User: The target is an SH3b domain-containing protein from Flavonifractor.

Target sequence: MENHAAGVVTNCLRAALYQEPRANSKVLTVITALTRVSVNIDESTDAFYKVSTSNGTQGYCMKKFIAVRR

Starting nanobody, numbered sequentially along the chain: QVQLQESGGGLVQAGGSLRLSCAASGNISSLDTVGWYRQAPGKERELVASIFRDGYIYYADSVKGRFTISRDNAKNTVYLQMNSLKPEDTAVYYCAAIPRYRPGIDIGRGGDYDYWGQGTQVTVSS

Structure prediction before any mutation:
């Protein structure tokens, strides 16, 4: 069962997308507030959502910077 | 209105260094984000490094530890210091800018940049 939700960047000017669910891992890109992402709930961890951007980058973003809507 | 002009490209042997400059016609300190992209023949354009107005810096993993981006507001210029150059660094390097912060930006998406320079060729020989 695939569990995806719409999300949006919030509570910050910008957020990093990390390759792994750790703040010290490789930063794949940086996105600004109100950027829309698709959230893969099943691949997310305690502190990080697994997200995809509209240009196809997949990475982990801190949950505190993503507002999720189902 | 901002115009960007790159300089400092050229031919260098592997292991060498080059310093690229991006001179802006407007106040460079007022630009939200200035980035360096590169494009090798037959490849997609890729983001190399970015510097934000507040001083936050992003580097692509392939250049981290070798390249340094900096901004000199007095000279209205952004620099890319490229050390330990490799043949894989051969490309046309472009300076690009986002003049104002706006929501919904991805710095890796070239379509989000409003201003582009004409590019400067960097060639690294073995």
């Amino acid at each position: 069962m695939e569990n995806h939700a719409a999300g949006v960047v919030t509570n910050c000017l910008r957020a990093a997308l990390y390759q792994e669910p750790r703040a010290n891992s490789k930063v794949l890109t940086v996105i600004t507030a109100l950027t829309r992402v698709s959230v893969n709930i099943d691949e997310s961890t305690d502190a990080f959502y697994k997200v995809s951007t509209s240009n196809g980058t997949q990475g982990y973003c801190m949950k505190k910077f993503i507002a999720v809507r189902r | 209105q901002v115009q960007l002009q790159e300089s400092g490209g050229g031919l260098v042997q592997a292991g060498g260094s080059l310093r690229l400059s991006c001179a802006a016609s407007g106040n460079i300190s007022s630009l939200d984000t200035v980035g360096w992209y590169r494009q090798a023949p037959g490849k997609e354009r890729e983001l190399v490094a970015s510097i934000f107005r507040d001083g936050y810096i992003y580097y692509a993993d392939s250049v981290k530890g070798r390249f340094t981006i900096s901004r000199d507001n007095a000279k209205n210029t952004v620099y890319l210091q490229m050390n330990s150059l490799k043949p894989e660094d051969t490309a046309v390097y472009y300076c690009a800018a986002i003049p104002r912060y706006r929501p919904g930006i991805d710095i890796g998406r070239g379509g989000d940049y409003d201003y582009w320079g004409q590019g400067t060729q960097v060639t690294v020989s073995s």

Expert: All structures and binding effects here are computed predictions, not laboratory measurements.

User: Does Y58->H in the binder's CDR2 bring stronger binding than the starting design has?

Expert: Yes, stronger binding is predicted. Y58 rests on target V27 and hydrogen-bonds to the backbone of L28. Histidine gives up that bond but touches both V27 and V30, so the smaller ring may sit better on these valines. H58 is carried forward.

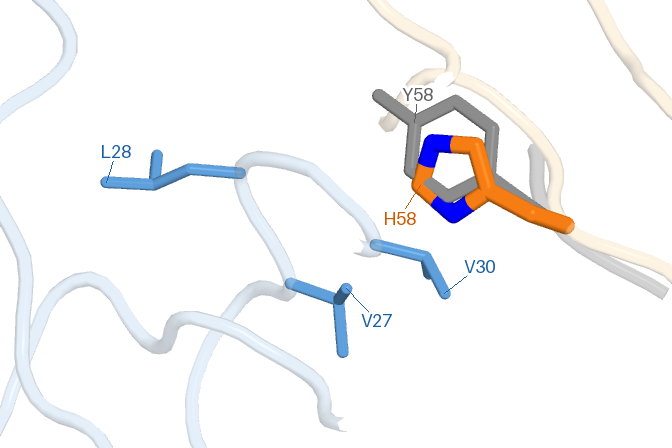
Y58->H near target V27, L28 and V30, with the old side chain gray, the new one orange and target residues blue. In every panel, a dashed line is a polar contact in that particular model; some don't hold up in repeat predictions, and the text doesn't count them.

User: What is the expected affinity change for D106->S in CDR3?

Expert: A large predicted decrease. D106 hydrogen-bonds to target T29 and lies against I31, whereas the serine variant has no reliable bound pose. Serine is shorter and uncharged, and probably cannot replace the carboxylate. D106 stays.

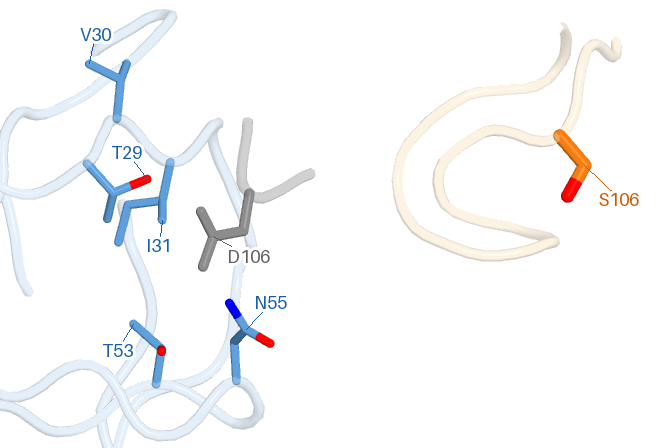
D106->S laid onto the earlier pose, near target T29, I31 and T53.

User: What are F52->W, G104->Y and D106->E together likely to do to binding?

Expert: Likely diminish it greatly. Beforehand, F52 in CDR2 leans on target R14, the G104 backbone in CDR3 bonds to T32 and A33, and D106 bonds to T29. With all three enlarged, no convincing complex emerges. Crowding is plausible, but no single edit can be blamed, and none is kept.

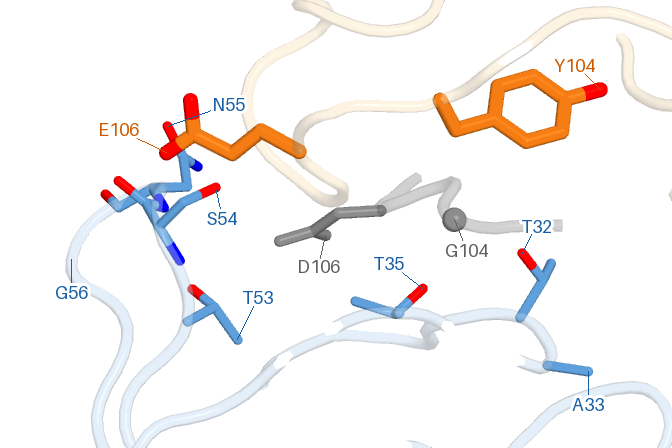
G104->Y and D106->E laid onto the earlier pose, near target T32, A33, T35 and T53.

User: Would you expect G108->L in CDR3 to help the binder engage the target?

Expert: No, it should hinder engagement. The G108 backbone hydrogen-bonds to target T29 and N55, while leucine merely rests against T29. Binder D32 gains a salt bridge to R14, but Y56 leaves R14 and R109 stops packing on N55. The added side chain may push the loop out of position, so glycine stays.

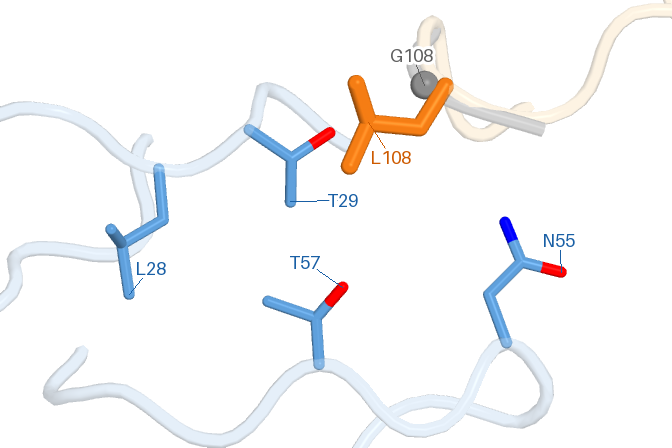
G108->L near target L28, T29 and N55.

User: Is complex formation favored or disfavored by R109->N in CDR3?

Expert: Favored, in the prediction. R109 hydrogen-bonds to target S54 and touches N55; asparagine keeps only the N55 contact. Binder F52 gains contact with T32, while Y101 loses its hold on L13 and A33. These changes do not clearly explain the improvement. N109 joins H58 in the best design so far.

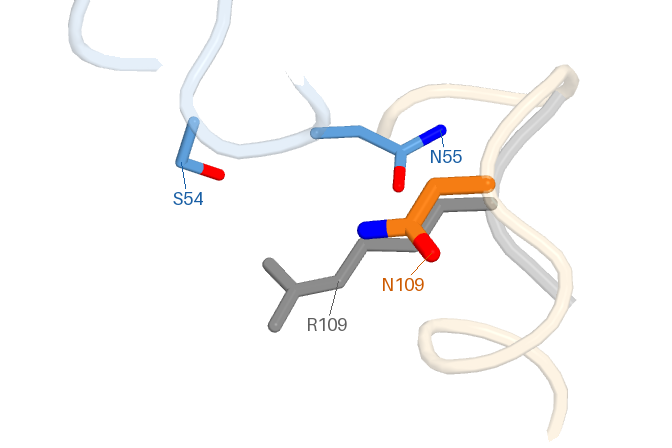
R109->N near target S54 and N55.

User: Do I57->T, H58->Y and N109->R give stronger binding than the best design so far?

Expert: No, predicted binding weakens. Position 57 in CDR2 makes no lasting target contact either way. Y58 covers V27 and V30 as histidine does, and R109 still touches N55, but binder F52 loses T32. Undoing two earlier gains may account for the decline, though the edits are not separated. All are dropped.

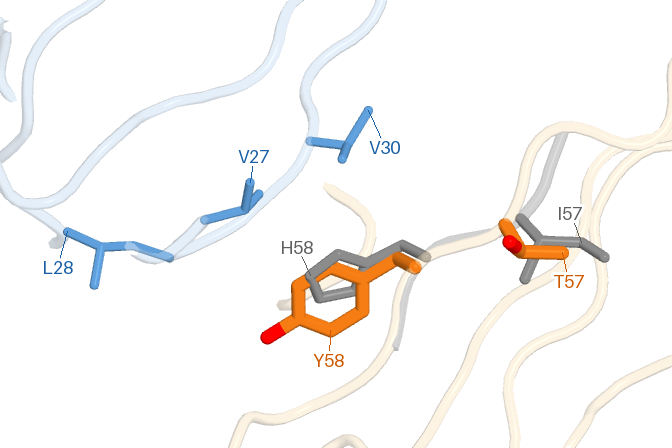
H58->Y and I57->T near target V27, L28 and V30.

User: What affinity change is expected for I107->A in CDR3?

Expert: A steep computed decrease. I107 pairs its backbone with that of target V30, a strand residue, and packs its side chain against the same valine. The alanine variant cannot be placed with confidence. Alanine can still form backbone bonds, so the missing hydrophobic bulk is the likely cause. I107 stays.

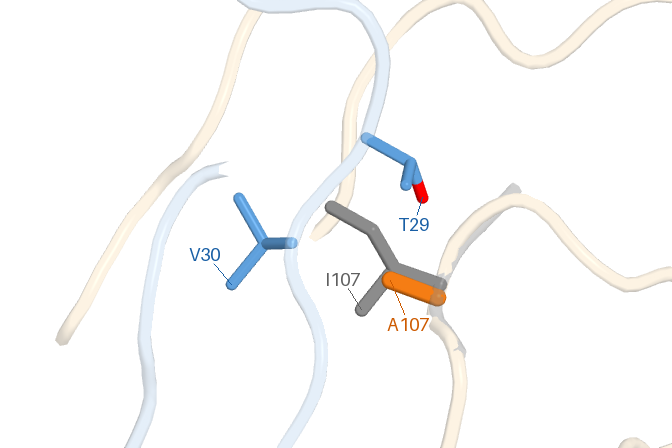
I107->A near target T29 and V30.

User: What are H58->F, I105->T and N109->H likely to do to binding?

Expert: Likely diminish it sharply. F58 touches target V27 and L28 instead of V27 and V30. In CDR3, T105 preserves isoleucine's packing on T32 and backbone bonds to T32 and T35, and H109 still meets N55. Binder Y101 regains L13 and A33, while F52 loses T32. The contacts do not explain so large a drop, and the set is discarded.

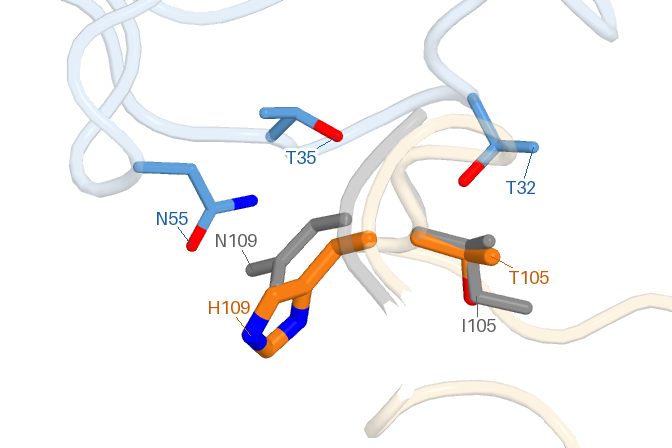
I105->T and N109->H near target T32, T35 and N55.

User: Would you expect I57->T, H58->F and I98->P to help engagement?

Expert: Yes, together they should help. F58 keeps histidine's contacts with target V27 and V30, with a more hydrophobic ring that may suit them. Neither position 57 nor position 98 in CDR3 steadily touches the target, before or after, though proline could stiffen the loop's base.

Binder D106 gains packing on T53, while Y56 loses V30, D61 loses K26 and G104 loses its bond to T32. No edit can take sole credit, and all three are carried forward.

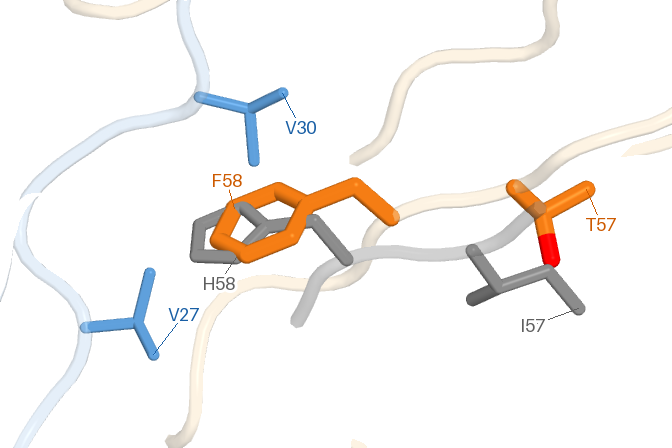
H58->F and I57->T near target V27 and V30.

User: Is complex formation favored or disfavored by G104->N?

Expert: Strongly disfavored, by prediction. G104 only grazes the target from T32 to T35. Asparagine adds packing on T35 and a hydrogen bond to its backbone, yet these evidently do not compensate. The loop may need glycine's small size or unusual backbone angles here, so G104 stays.

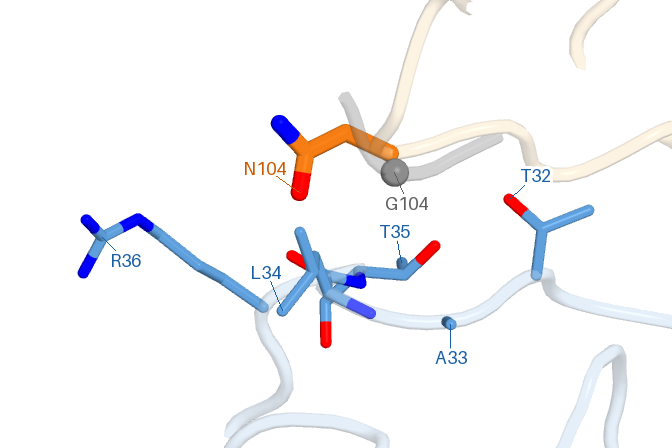
G104->N near target T32, A33, L34 and T35.

User: Does F58->L bring about stronger binding?

Expert: No, modelled binding weakens greatly. F58 lies across target V27 and V30, but with leucine no dependable pose is found. Tyrosine, histidine and phenylalanine can all occupy this patch, which suggests that a flat ring matters more than hydrophobicity alone. F58 stays.

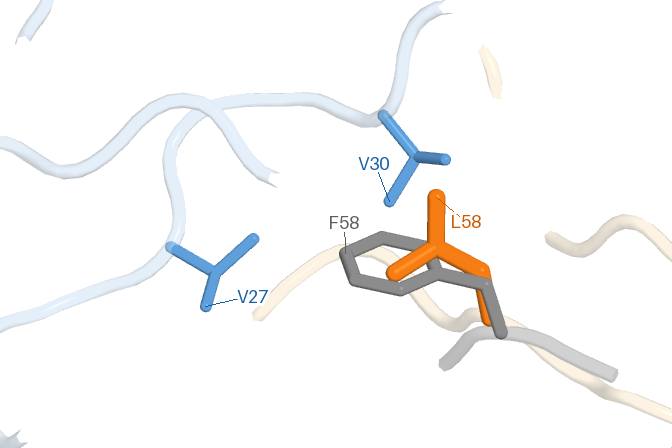
F58->L near target V27 and V30.

User: What is the expected affinity change for D106->R?

Expert: A large predicted decrease. D106 now hydrogen-bonds to both target T29 and T53 and packs against I31 and T53. The arginine variant has no trustworthy pose. A long, positive hydrogen-bond donor probably fits poorly where a compact acceptor meets threonine hydroxyls. The edit is dropped.

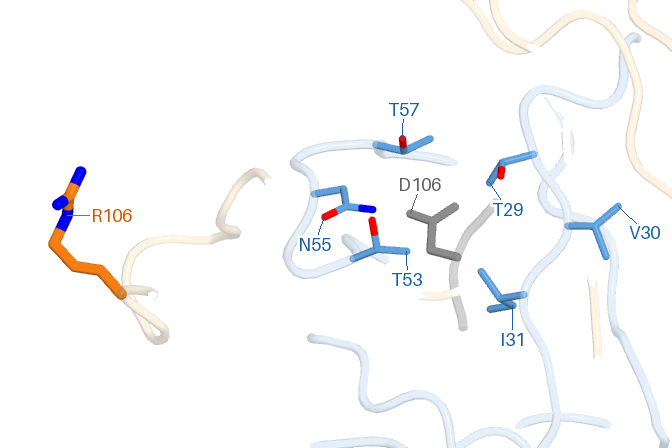
D106->R laid onto the earlier pose, near target T29, I31 and T53.

User: What's P103->A in CDR3 likely to do to binding?

Expert: Likely little or nothing. Alanine rests on target L34 just as proline does, so the rigid ring seems unnecessary for this contact. With no clear gain, P103 stays.

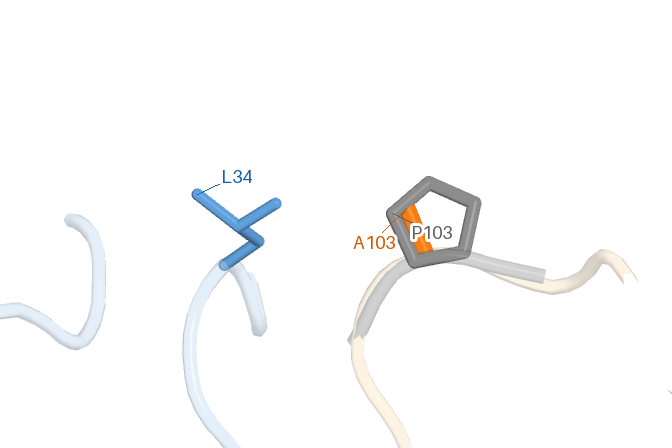
P103->A beside target L34.

User: Would you expect P103->E to help the binder engage the target?

Expert: No, predicted engagement is about the same. Glutamate also keeps the contact with target L34, perhaps using its carbon chain while the charge faces water. The position looks tolerant, and proline is retained.

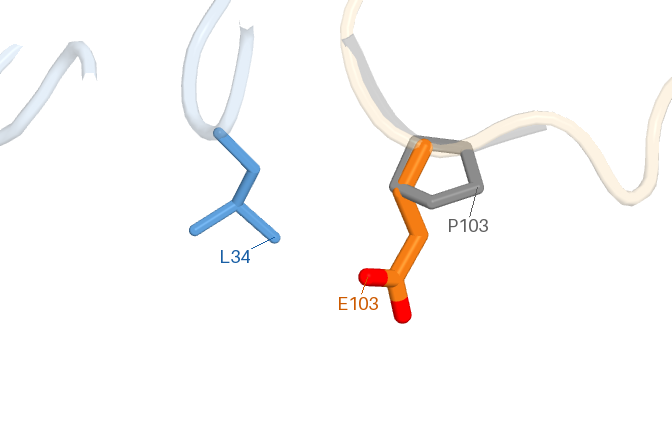
P103->E beside target L34.

User: Is complex formation favored or disfavored by G104->F?

Expert: Heavily disfavored, as computed. Where glycine just brushes the target, phenylalanine presses on L34 and T35. Meanwhile binder P103 loses L34, I105 loses its backbone bond to T35, and F52 loses T32. The ring seems to displace its neighbors, and like the asparagine result this suggests little room for a side chain. G104 stays.

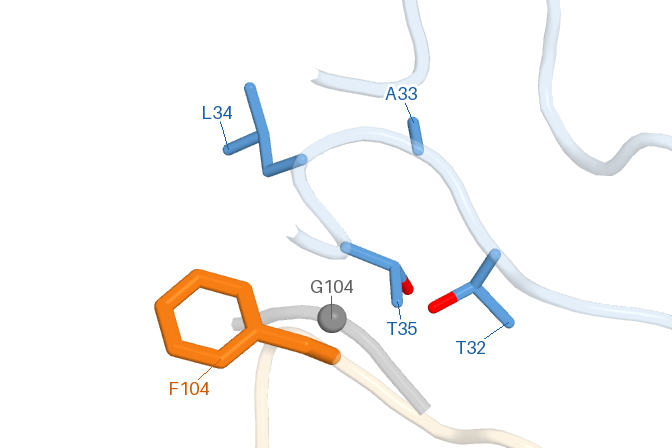
G104->F near target T32, A33, L34 and T35.

User: Do G104->S, I105->L and D106->T strengthen binding?

Expert: No, predicted binding falls steeply. The original segment runs along the target, with G104 skimming it, I105 backbone-bonded to T32 and T35, and D106 bonded to T29 and T53. The variant yields no credible pose. Positions 104 and 106 are each sensitive to other edits, so this says little about L105 itself. None is kept.

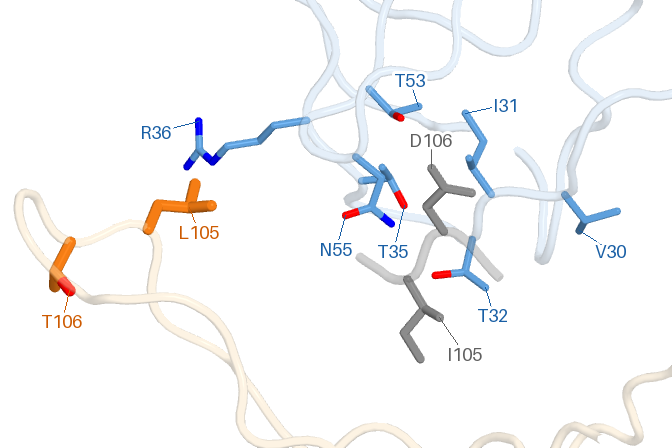
D106->T and I105->L laid onto the earlier pose, near target I31, T32, T35 and T53.

User: What affinity change is expected for D106->S on the best design so far?

Expert: Again a large predicted decrease. Aspartate links target T29 and T53 and touches I31, while serine leaves the binding pose uncertain. Its short hydroxyl probably cannot span both threonines, and the gains elsewhere do not rescue it. D106 stays.

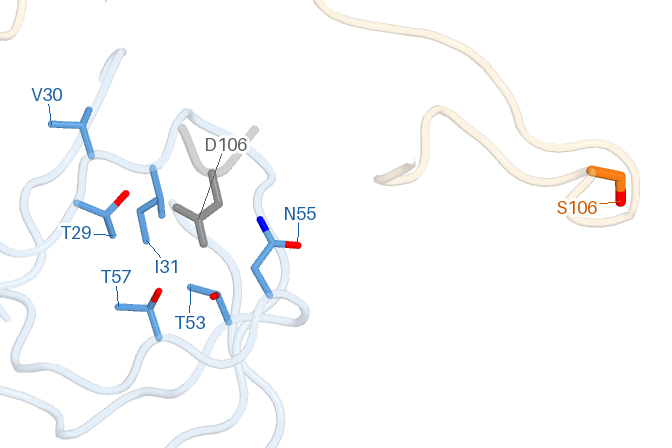
D106->S laid onto the earlier pose, near target T29, I31 and T53.

User: What's D112->S in CDR3 likely to do to binding?

Expert: Likely nothing much. D112 only skims target N55, and serine makes no persistent contact. This aspartate sits at the rim, where its charge appears to contribute little. The edit is not adopted.

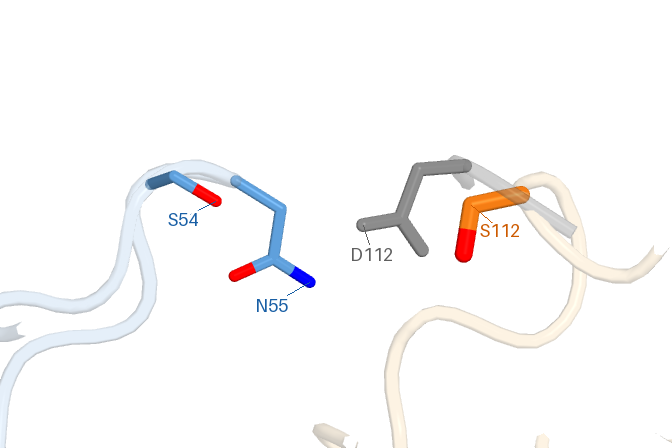
D112->S near target S54 and N55.

User: Would you expect G110->P in CDR3 to help engagement?

Expert: Yes, it should help. G110 has no steady contact, and proline just grazes target N55. Elsewhere, binder Y56 regains V30, D61 regains K26, and N109 settles against N55. Proline restricts the backbone and may hold the loop in a shape that suits the wider interface. P110 is carried forward.

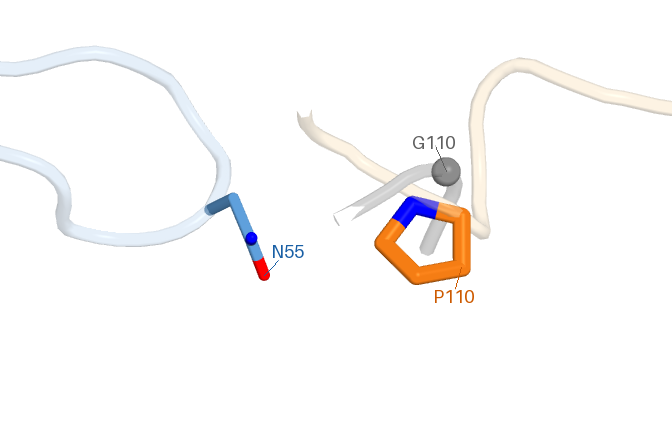
G110->P beside target N55.

User: Which design is best overall?

Expert: The one from that round, which differs from the start by I57->T, Y58->F, I98->P, R109->N and G110->P. It is predicted to bind far better than the starting nanobody, with a confidently modelled interface.

Final sequence: QVQLQESGGGLVQAGGSLRLSCAASGNISSLDTVGWYRQAPGKERELVASIFRDGYTFYADSVKGRFTISRDNAKNTVYLQMNSLKPEDTAVYYCAAPPRYRPGIDIGNPGDYDYWGQGTQVTVSS

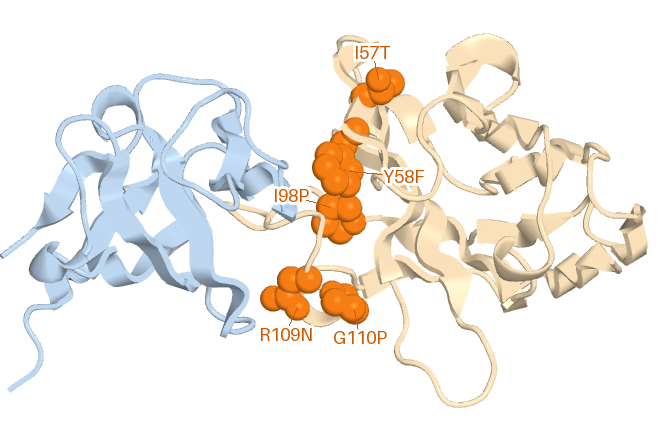
The final complex, with the target pale blue, the binder pale orange and side chains that differ from the start as orange spheres.

User: What does this target want from a binder?

Expert: The predictions favor a CDR3 that lies along the target from T29 to T35, held by backbone hydrogen bonds from binder positions 104, 105, 107 and 108. They favor glycine at 104 and 108, aspartate at 106 to bridge target T29 and T53, and hydrophobic bulk at 107 against V30. I105 packs on T32, though it is never edited alone.

In CDR2, they favor an aromatic ring at 58 over target V27 and V30. Binder F52, D54 and Y56 surround target R14, with D54 forming a salt bridge, and framework D61 touches K26, but their individual importance is untested. Near target N55, asparagine at 109 and proline at 110 are favored, while binder positions 103 and 112 tolerate the changes tried.

The predictions argue against side chains at 104 or 108, replacing D106, shrinking I107, and exchanging the ring at 58 for leucine, even where an edit adds a contact of its own.